The binder covered a mostly helical surface of the chemotaxis protein CheX from Planctomycetota, where a patch of methionine, cysteine, leucine and isoleucine side chains lay among polar and charged residues. All structures and effects on binding described here were computed rather than measured, and they may be mistaken.

Target sequence: MCPNPLPTLSTVEKMMHCLLGDQVAAKTSAPGPDLTKPHVVASYVNDANEVQRILVCDLGLANSMGAAMSMIPASVANDATKAGIVAQNIESNLGEVLNICVNLFTEDSTDRLTYSNLKICSPKDPAPAVKQSVKFALDIPRYTGGSLLAGSV

Starting minibinder, 73 residues: RVFYVKKKGKTKEVSMRQIDRFDPGSQKYHRLLMLFEAIEKTYEEVQKNPDDEFLKRVLNQLKESFVRILEEQ

Predicted structure:
Amino acid sequence: MCPNPLPTLSTVEKMMHCLLGDQVAAKTSAPGPDLTKPHVVASYVNDANEVQRILVCDLGLANSMGAAMSMIPASVANDATKAGIVAQNIESNLGEVLNICVNLFTEDSTDRLTYSNLKICSPKDPAPAVKQSVKFALDIPRYTGGSLLAGSV
Amino acid sequence: RVFYVKKKGKTKEVSMRQIDRFDPGSQKYHRLLMLFEAIEKTYEEVQKNPDDEFLKRVLNQLKESFVRILEEQ
Repeated sequence: MCPNPLPTLSTVEKMMHCLLGDQVAAKTSAPGPDLTKPHVVASYVNDANEVQRILVCDLGLANSMGAAMSMIPASVANDATKAGIVAQNIESNLGEVLNICVNLFTEDSTDRLTYSNLKICSPKDPAPAVKQSVKFALDIPRYTGGSLLAGSV
Repeated sequence: RVFYVKKKGKTKEVSMRQIDRFDPGSQKYHRLLMLFEAIEKTYEEVQKNPDDEFLKRVLNQLKESFVRILEEQ
């Protein structure tokens, strides 16, 4: 049985081109999102409702992705990041982006996964028990962008 | 432009006409519009790379999300 893969850089870039435009650039990144600051965790579950994969976005990336989907001004995204929140008018967009991102973990032969939720986490929240991970930095023109971690749990 | 997706054997329309049935000030309208624009963008990528199965899966899931949102009460 084929487990759900972690995404390659190429796959992450293709996803972001589909959602945000072909000017988005991705590169591998050693540090990943800074979990000592507010961040977003998206969870992907199997048919038994057990979390199998997560995405972790620093808050700058989360607000940038949601804003870029509908061309919400970068200042709105940046103010939300400074305030430690996902902006209310961005959160719905971000949820749909993260929903589609399940495709980062699935191929024709892999087990089915479903996007479960997003959670805005603080340093006080327990760190995810990640077994394996890959980390990326995303550059979203006109927006701050940020760091992404894709992990198995 | 008009797109189609199959859901449980039925063909469902993905289009601006479907979006225009809703109040432009509503959250539903804006969510549908965001998805439609992503569908258009992804369709263009599929046309450039017609053998890419990943892009086809993404396109199909975007269409399914559109229909799901369209059909929510």

The binder used its second and third helices. From helix 2, M34 rested against target M69, N93 and E96, and T42 against target C18. From helix 3, F54 and V58 lay on target M15 and its neighbours, while Q61 and L62 met target I100. Binder D52, R57 and R68 formed salt bridges with target K14, D108 and E96, respectively. Each variant was made by mutating the best design so far and was compared with it.

The first variant combined T42H in helix 2 with Q61Y in helix 3. T42 had touched target C18, and Q61 had lain against target I100 while hydrogen bonding to N103. The pair was predicted to be tolerated, without gain, and was not kept. The histidine still met C18, and the tyrosine spread over target N99, I100, V102 and N103, so broader packing may have offset the lost hydrogen bond.

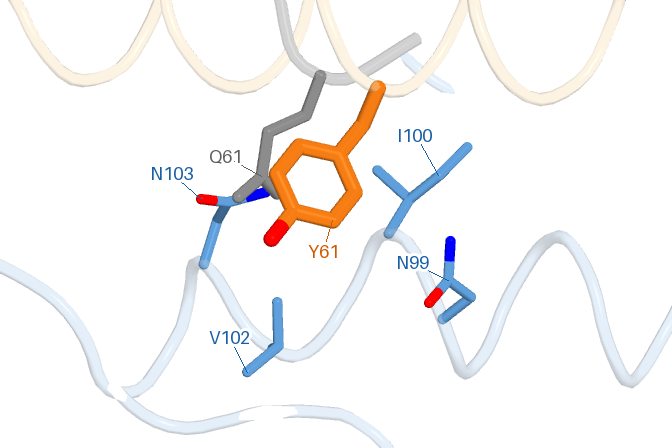
Q61Y is shown with the old side chain in gray, the new one in orange, and target N99, I100, V102 and N103 in blue. Here and below, any dashes link polar atoms that lie close in one sampled model; some don't hold up in repeat predictions, and the text doesn't count them.

Q27L replaced a helix 2 glutamine that only grazed target S92. The prediction was neutral, and the glutamine stayed. Leucine made equally little contact, which suggested that it found no surface to bury there.

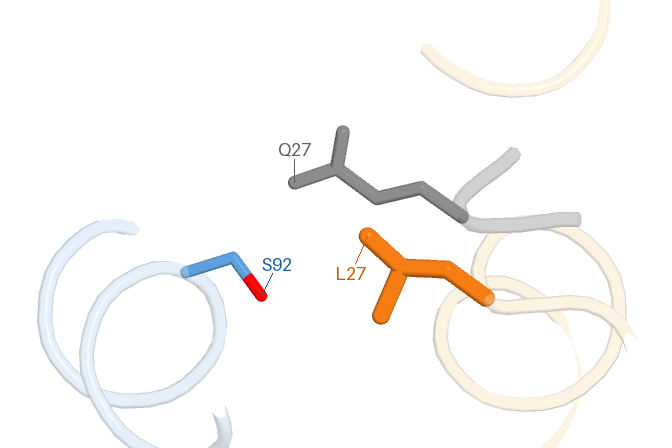
Q27L is shown beside target S92.

K48F changed a helix 2 lysine that had no stable contact with the target. It was predicted to be tolerated but was not adopted. The phenylalanine also found no partner. Elsewhere, binder K41 gained a salt bridge to target D22 and binder I69 settled against target E96, with no net benefit.

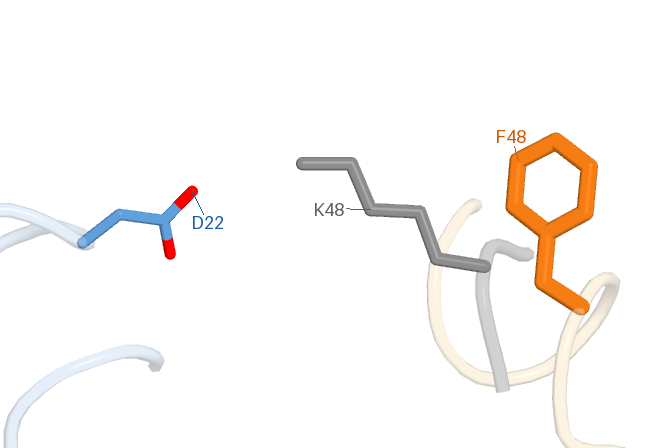
K48F is shown with target D22.

In helix 3, L62Y altered a leucine that rested on target I100. This mutation was predicted to be severely damaging and was discarded. The binder could no longer be placed reliably, so there were no new contacts to read. A plausible explanation is that this nonpolar spot could accommodate neither the larger ring nor its hydroxyl.

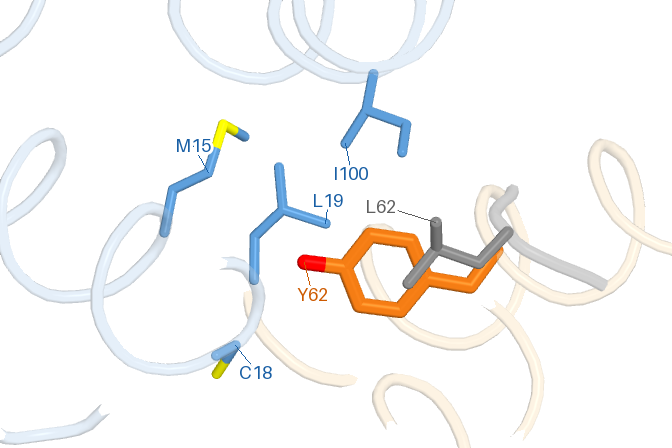
L62Y is shown with target M15, C18, L19 and I100.

M34F and Q61E came together. M34 had contacted target M69, N93 and E96, and Q61 had contacted target I100 and N103. Predicted binding was essentially unchanged, and neither was retained. The phenylalanine lay against target L19, L20, A68 and M69 in a shifted pose, while the glutamate kept I100 but lost the bond to N103. Helix 2 gained contacts as binder L62 and S65 lost theirs, apparently an even trade.

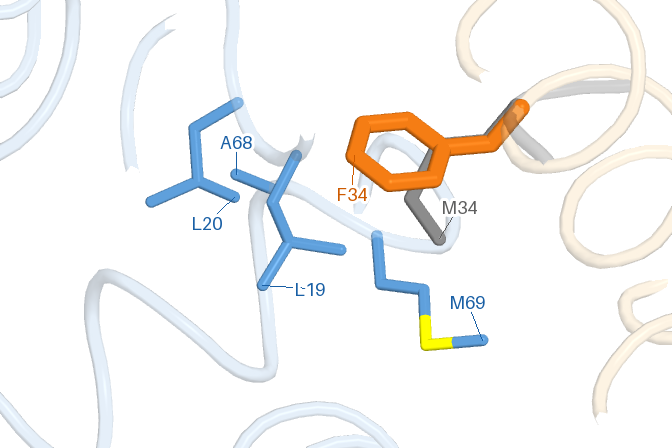
M34F is shown with target L19, L20, A68 and M69, with the old binder superimposed on the new pose.

R68P and I69R changed neighbours in helix 3, where R68 had formed a salt bridge with target E96 and I69 had brushed the same residue. The variant was predicted to be damaging and was dropped. R69 took over the salt bridge, while P68 made no lasting contact. Since the charge pairing survived, the likelier cost was proline, which lacks the backbone amide hydrogen that helps hold a helix together, although it was not tested alone.

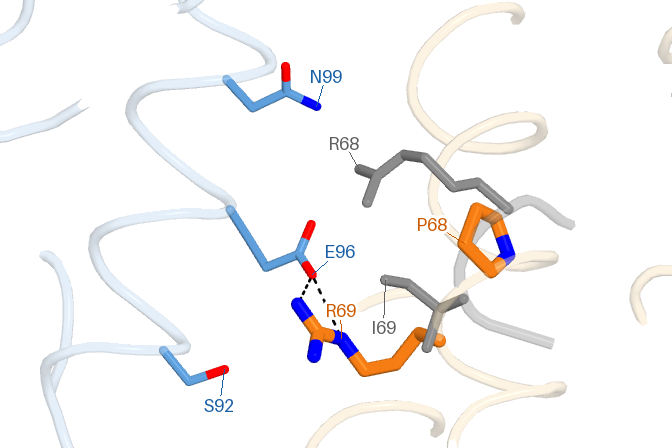
R68P and I69R are shown with target S92, E96 and N99.

F54Y added a hydroxyl to the helix 3 ring that sat among target T11, K14, M15 and N103. The change was predicted to be damaging, so phenylalanine remained. Tyrosine kept those partners and hydrogen bonded to the backbone of T11, but binder M34 lost target N93 and E96 as helix 2 contacts rearranged. The new bond may not have repaid the cost of taking a hydroxyl out of water.

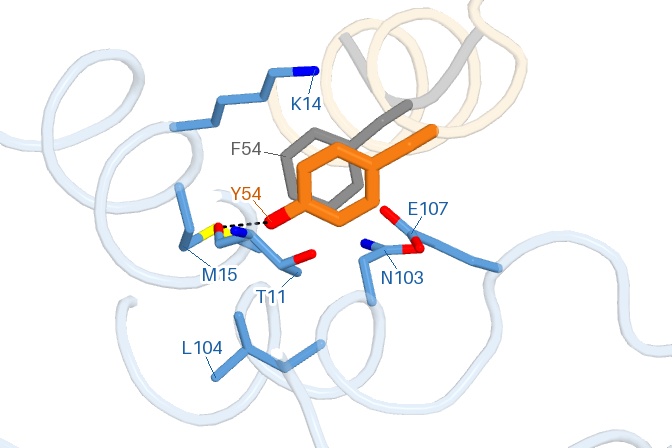
F54Y is shown among target T11, K14, M15, N103, L104 and E107.

E37K reversed the charge of a helix 2 residue with no persistent target contact. It was predicted to be advantageous, and this variant became the best design so far. The lysine had no direct partner either. Binder K41 paired with target D22 and binder I69 met target E96, but both contacts had appeared with K48F without benefit, so they did not explain the gain. Longer-range attraction to the target's acidic residues was one possibility.

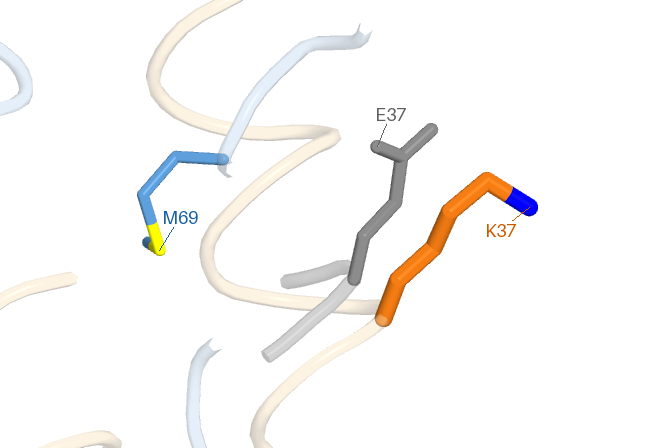
E37K is shown with target M69.

R31L and A38K were then made in helix 2. In the E37K design, R31 lay against target S92 and formed a salt bridge with E96, while A38 scarcely reached target C18. Together the mutations were predicted to be advantageous, and both were carried forward with E37K. Leucine kept the contact with S92. The lysine stretched along target L19 and M69 and hydrogen bonded to their backbones, while binder V58 lost contact with target C18 and N103. Lysine suits such a site because its carbon chain can pack while its amine reaches carbonyl oxygens, but neither mutation was isolated to establish its share.

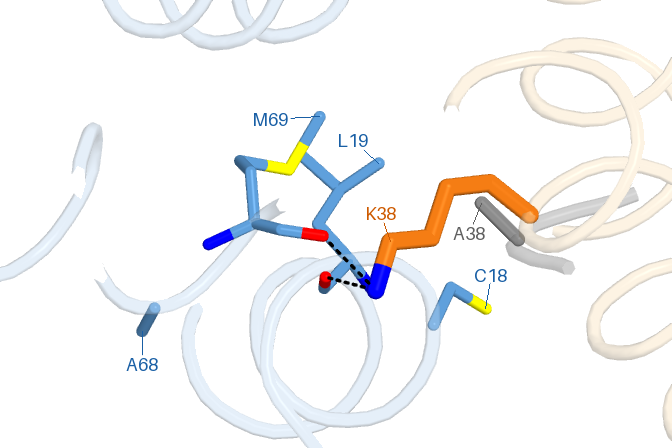
A38K is shown with target C18, L19, A68 and M69.

Q27E put an acid in place of the glutamine that skimmed target S92. It was predicted to be tolerated, and the best design so far stood. The glutamate hydrogen bonded to S92, but at the rim of the interface, competition from water probably left that bond worth little.

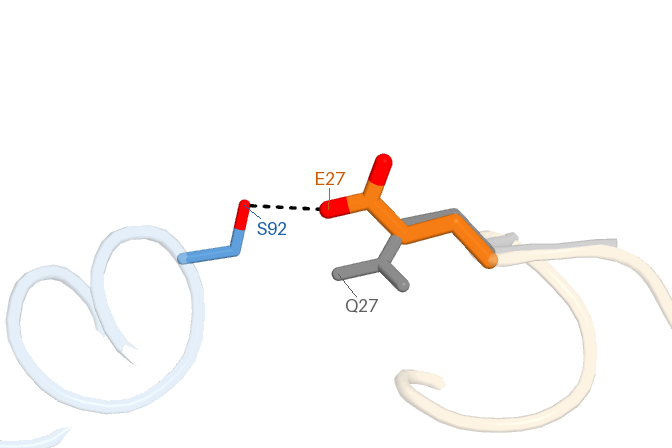
Q27E is shown beside target S92.

Q27H was paired with M34A, changing both the glutamine near target S92 and the methionine on target M69, N93 and E96. The combination was predicted to be neutral and was not taken up. Histidine touched target N89 and hydrogen bonded to S92, while alanine reached only target S70. Binder L31 and L35 came against E96 and M69, respectively, perhaps covering for the missing methionine.

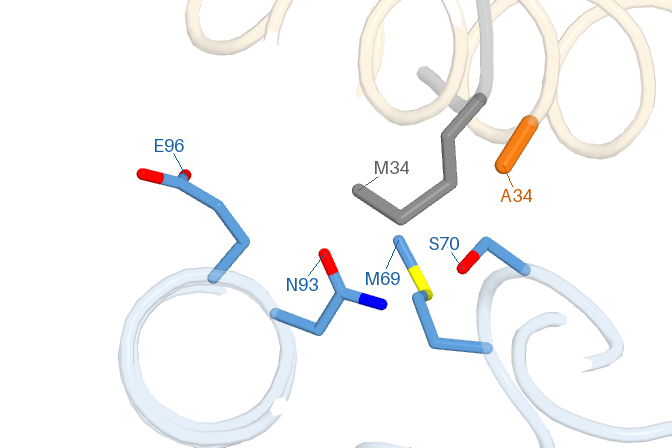
M34A is shown with target M69, S70, N93 and E96.

V58F enlarged a helix 3 valine that sat against target M15. The predicted effect was severely damaging, and valine was retained. The ring touched target M15, C18, L19 and I100, but binder K38 lost its packing against L19, and binder M34 came away from target N93 and E96. The extra bulk probably displaced helix 2, so a better-connected residue came at the expense of the overall fit.

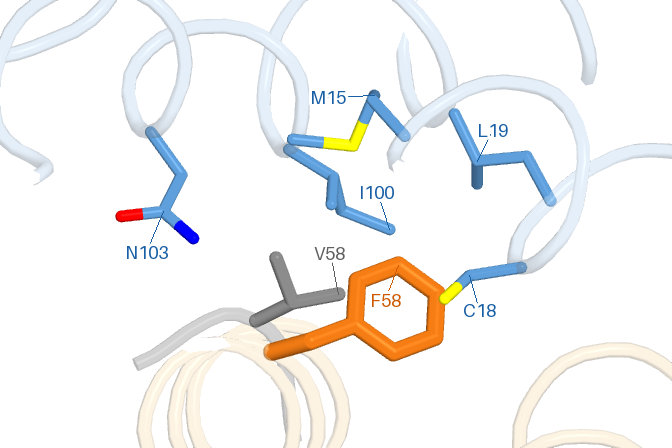
V58F is shown among target M15, C18, L19, I100 and N103.

E53R and F54V were combined at the start of helix 3. E53 had made only glancing contact with target D108, and F54 had nestled among target T11, K14, M15 and N103. The pair was predicted to be damaging and was set aside. R53 formed a salt bridge with D108 as binder R57 lost its own, and valine reached only target T11 and E107. The likely reading was that the salt bridge merely changed hands while the ring's packing went unreplaced.

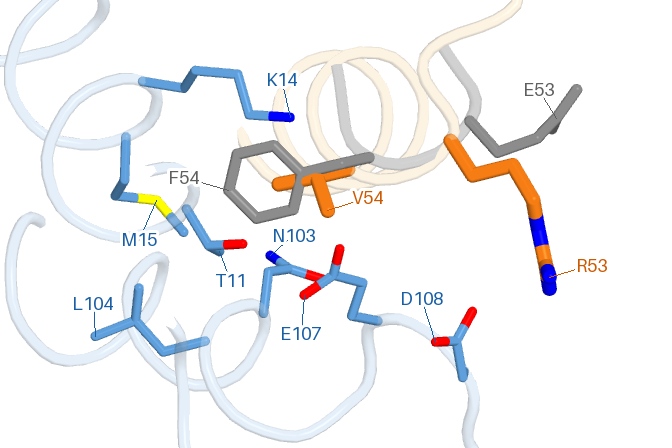
E53R and F54V are shown with target T11, K14, M15, N103, E107 and D108.

L55D introduced a charge at a helix 3 leucine that lightly touched target C18. It was predicted to be damaging and was not kept. Aspartate only brushed target K14 and C18, while binder K38 lost its bond to the backbone of target M69 and binder Q61 left target I100. Aspartate is a poor helix former and is costly to bury, so the leucine may have mattered by supporting the binder's own structure.

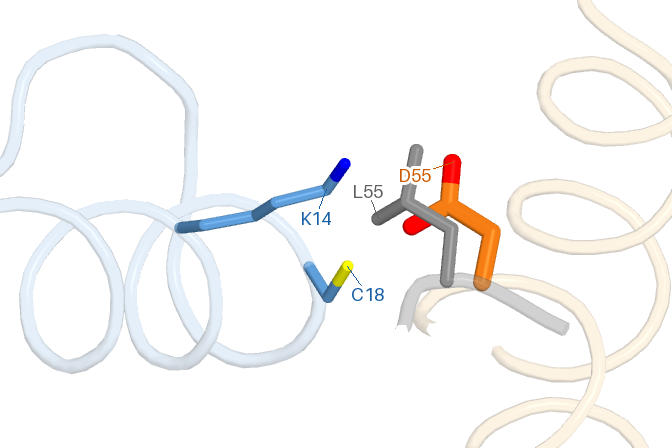
L55D is shown with target K14 and C18.

K38F and V58H replaced the lysine bonded to target L19 and M69 and the valine on target M15. This variant was predicted to be severely damaging and was rejected. No dependable arrangement of the complex emerged. Loss of the lysine's hydrogen bonds and crowding by the rings were both plausible causes, the latter consistent with V58F.

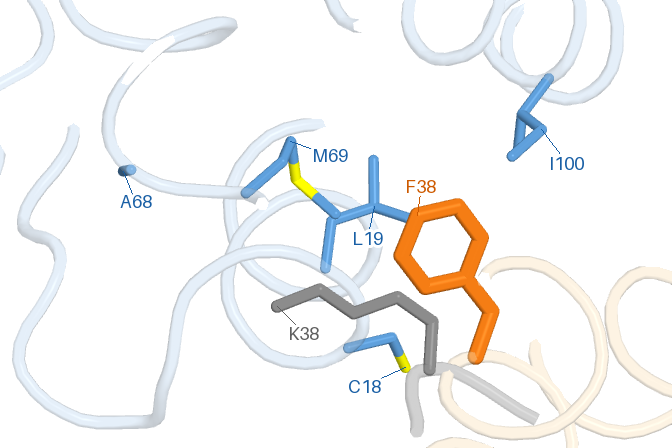
K38F is shown with target C18, L19, A68, M69 and I100.

E53M removed the charge from the glutamate at the fringe of target D108. The mutation was predicted to be tolerated, with no improvement to carry forward. Methionine hardly touched D108 either, suggesting that any repulsion between the acids had been unimportant.

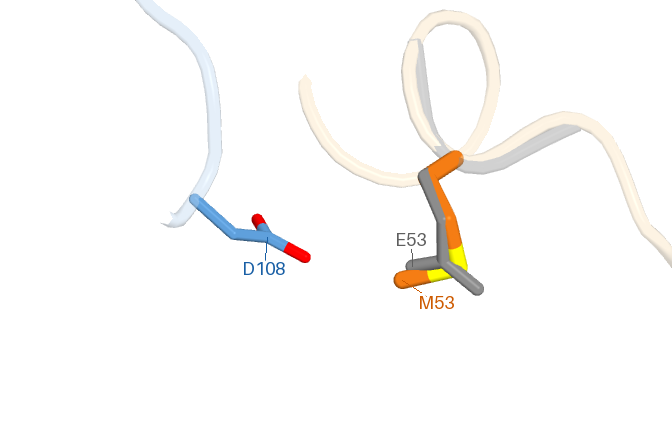
E53M is shown beside target D108.

L31K and L62K put lysines in place of the leucines on target S92 and I100, respectively. The result was predicted to be damaging, and both leucines stayed. In a shifted pose, K31 touched target S70 and hydrogen bonded to S92 and the backbone of N89, while K62 bonded to the backbone of target C18. Binder M34 exchanged its usual partners for target S70. Placing a charge in the nonpolar patch was the likelier fault, in keeping with L62Y, though the mutations were not separated.

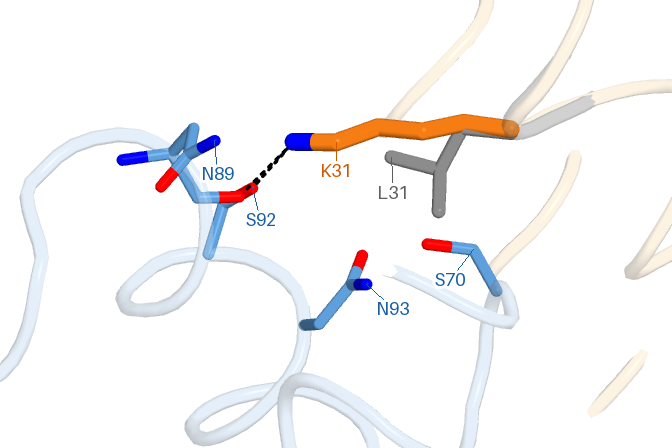
L31K is shown with target S70, N89, S92 and N93, with the old binder superimposed on the new pose.

L35R in helix 2 was combined with D52T in the following loop. L35 had been in marginal contact with target E96, and D52 had formed a salt bridge with target K14. The two were predicted to be damaging together and were not adopted. Arginine lay on target M69 and hydrogen bonded to S70 and N93, while threonine had no steady partner. Binder M34 lost M69 and N93, and binder L31 lost target S92. Either the displaced packing or the broken salt bridge could have been responsible.

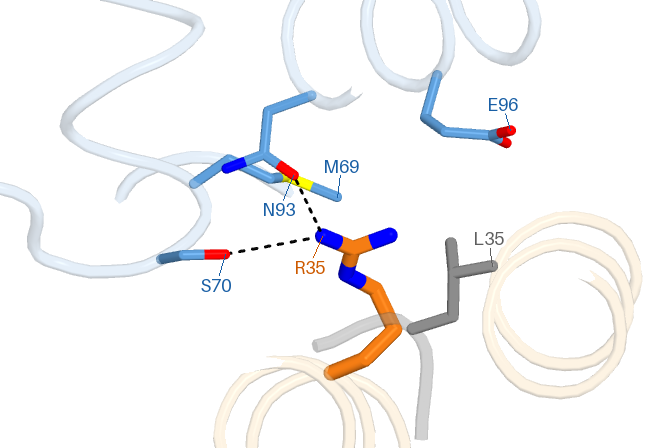
L35R is shown with target M69, S70, N93 and E96.

The best design overall carried R31L, E37K and A38K. It was predicted to be far better than the starting binder, and its interface was modelled with confidence.

Final sequence: RVFYVKKKGKTKEVSMRQIDRFDPGSQKYHLLLMLFKKIEKTYEEVQKNPDDEFLKRVLNQLKESFVRILEEQ

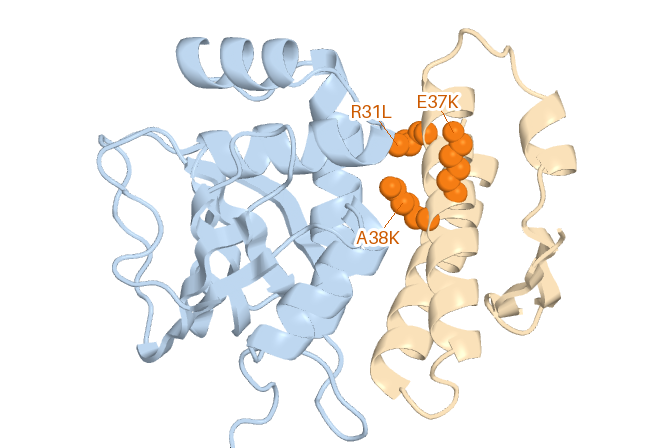
The final complex is shown with the target in pale blue, the binder in pale orange, and the side chains from R31L, E37K and A38K as orange spheres.

Taken together, the predictions favored a closely fitted nonpolar center on helix 3: phenylalanine at binder position 54 among target T11, K14, M15 and N103, a small side chain such as valine at 58 on target M15, and leucine at 62 on target I100, with leucine kept at 55. On helix 2 they favored lysine at 37, despite its lack of direct contact, and leucine at 31 together with a lysine at 38 that reached the backbone of target L19 and M69. Around this center, binder K41, D52, R57 and R68 complemented the charges of target D22, K14, D108 and E96, although no salt bridge was shown to be valuable by itself. Binder positions 27, 48 and 53 accepted single mutations, and 34, 42 and 61 accepted paired ones, all without gain.

The predictions argued most strongly against rings at binder positions 58 and 62. They also disfavored a hydroxyl on the ring at 54, an acid at 55, and the paired variants that shrank 54, charged 62, put proline at 68, or combined arginine at 35 with loss of the acid at 52. Added hydrogen bonds or broader packing at one position were no guarantee of better predicted binding, particularly when they cost the contacts of other residues.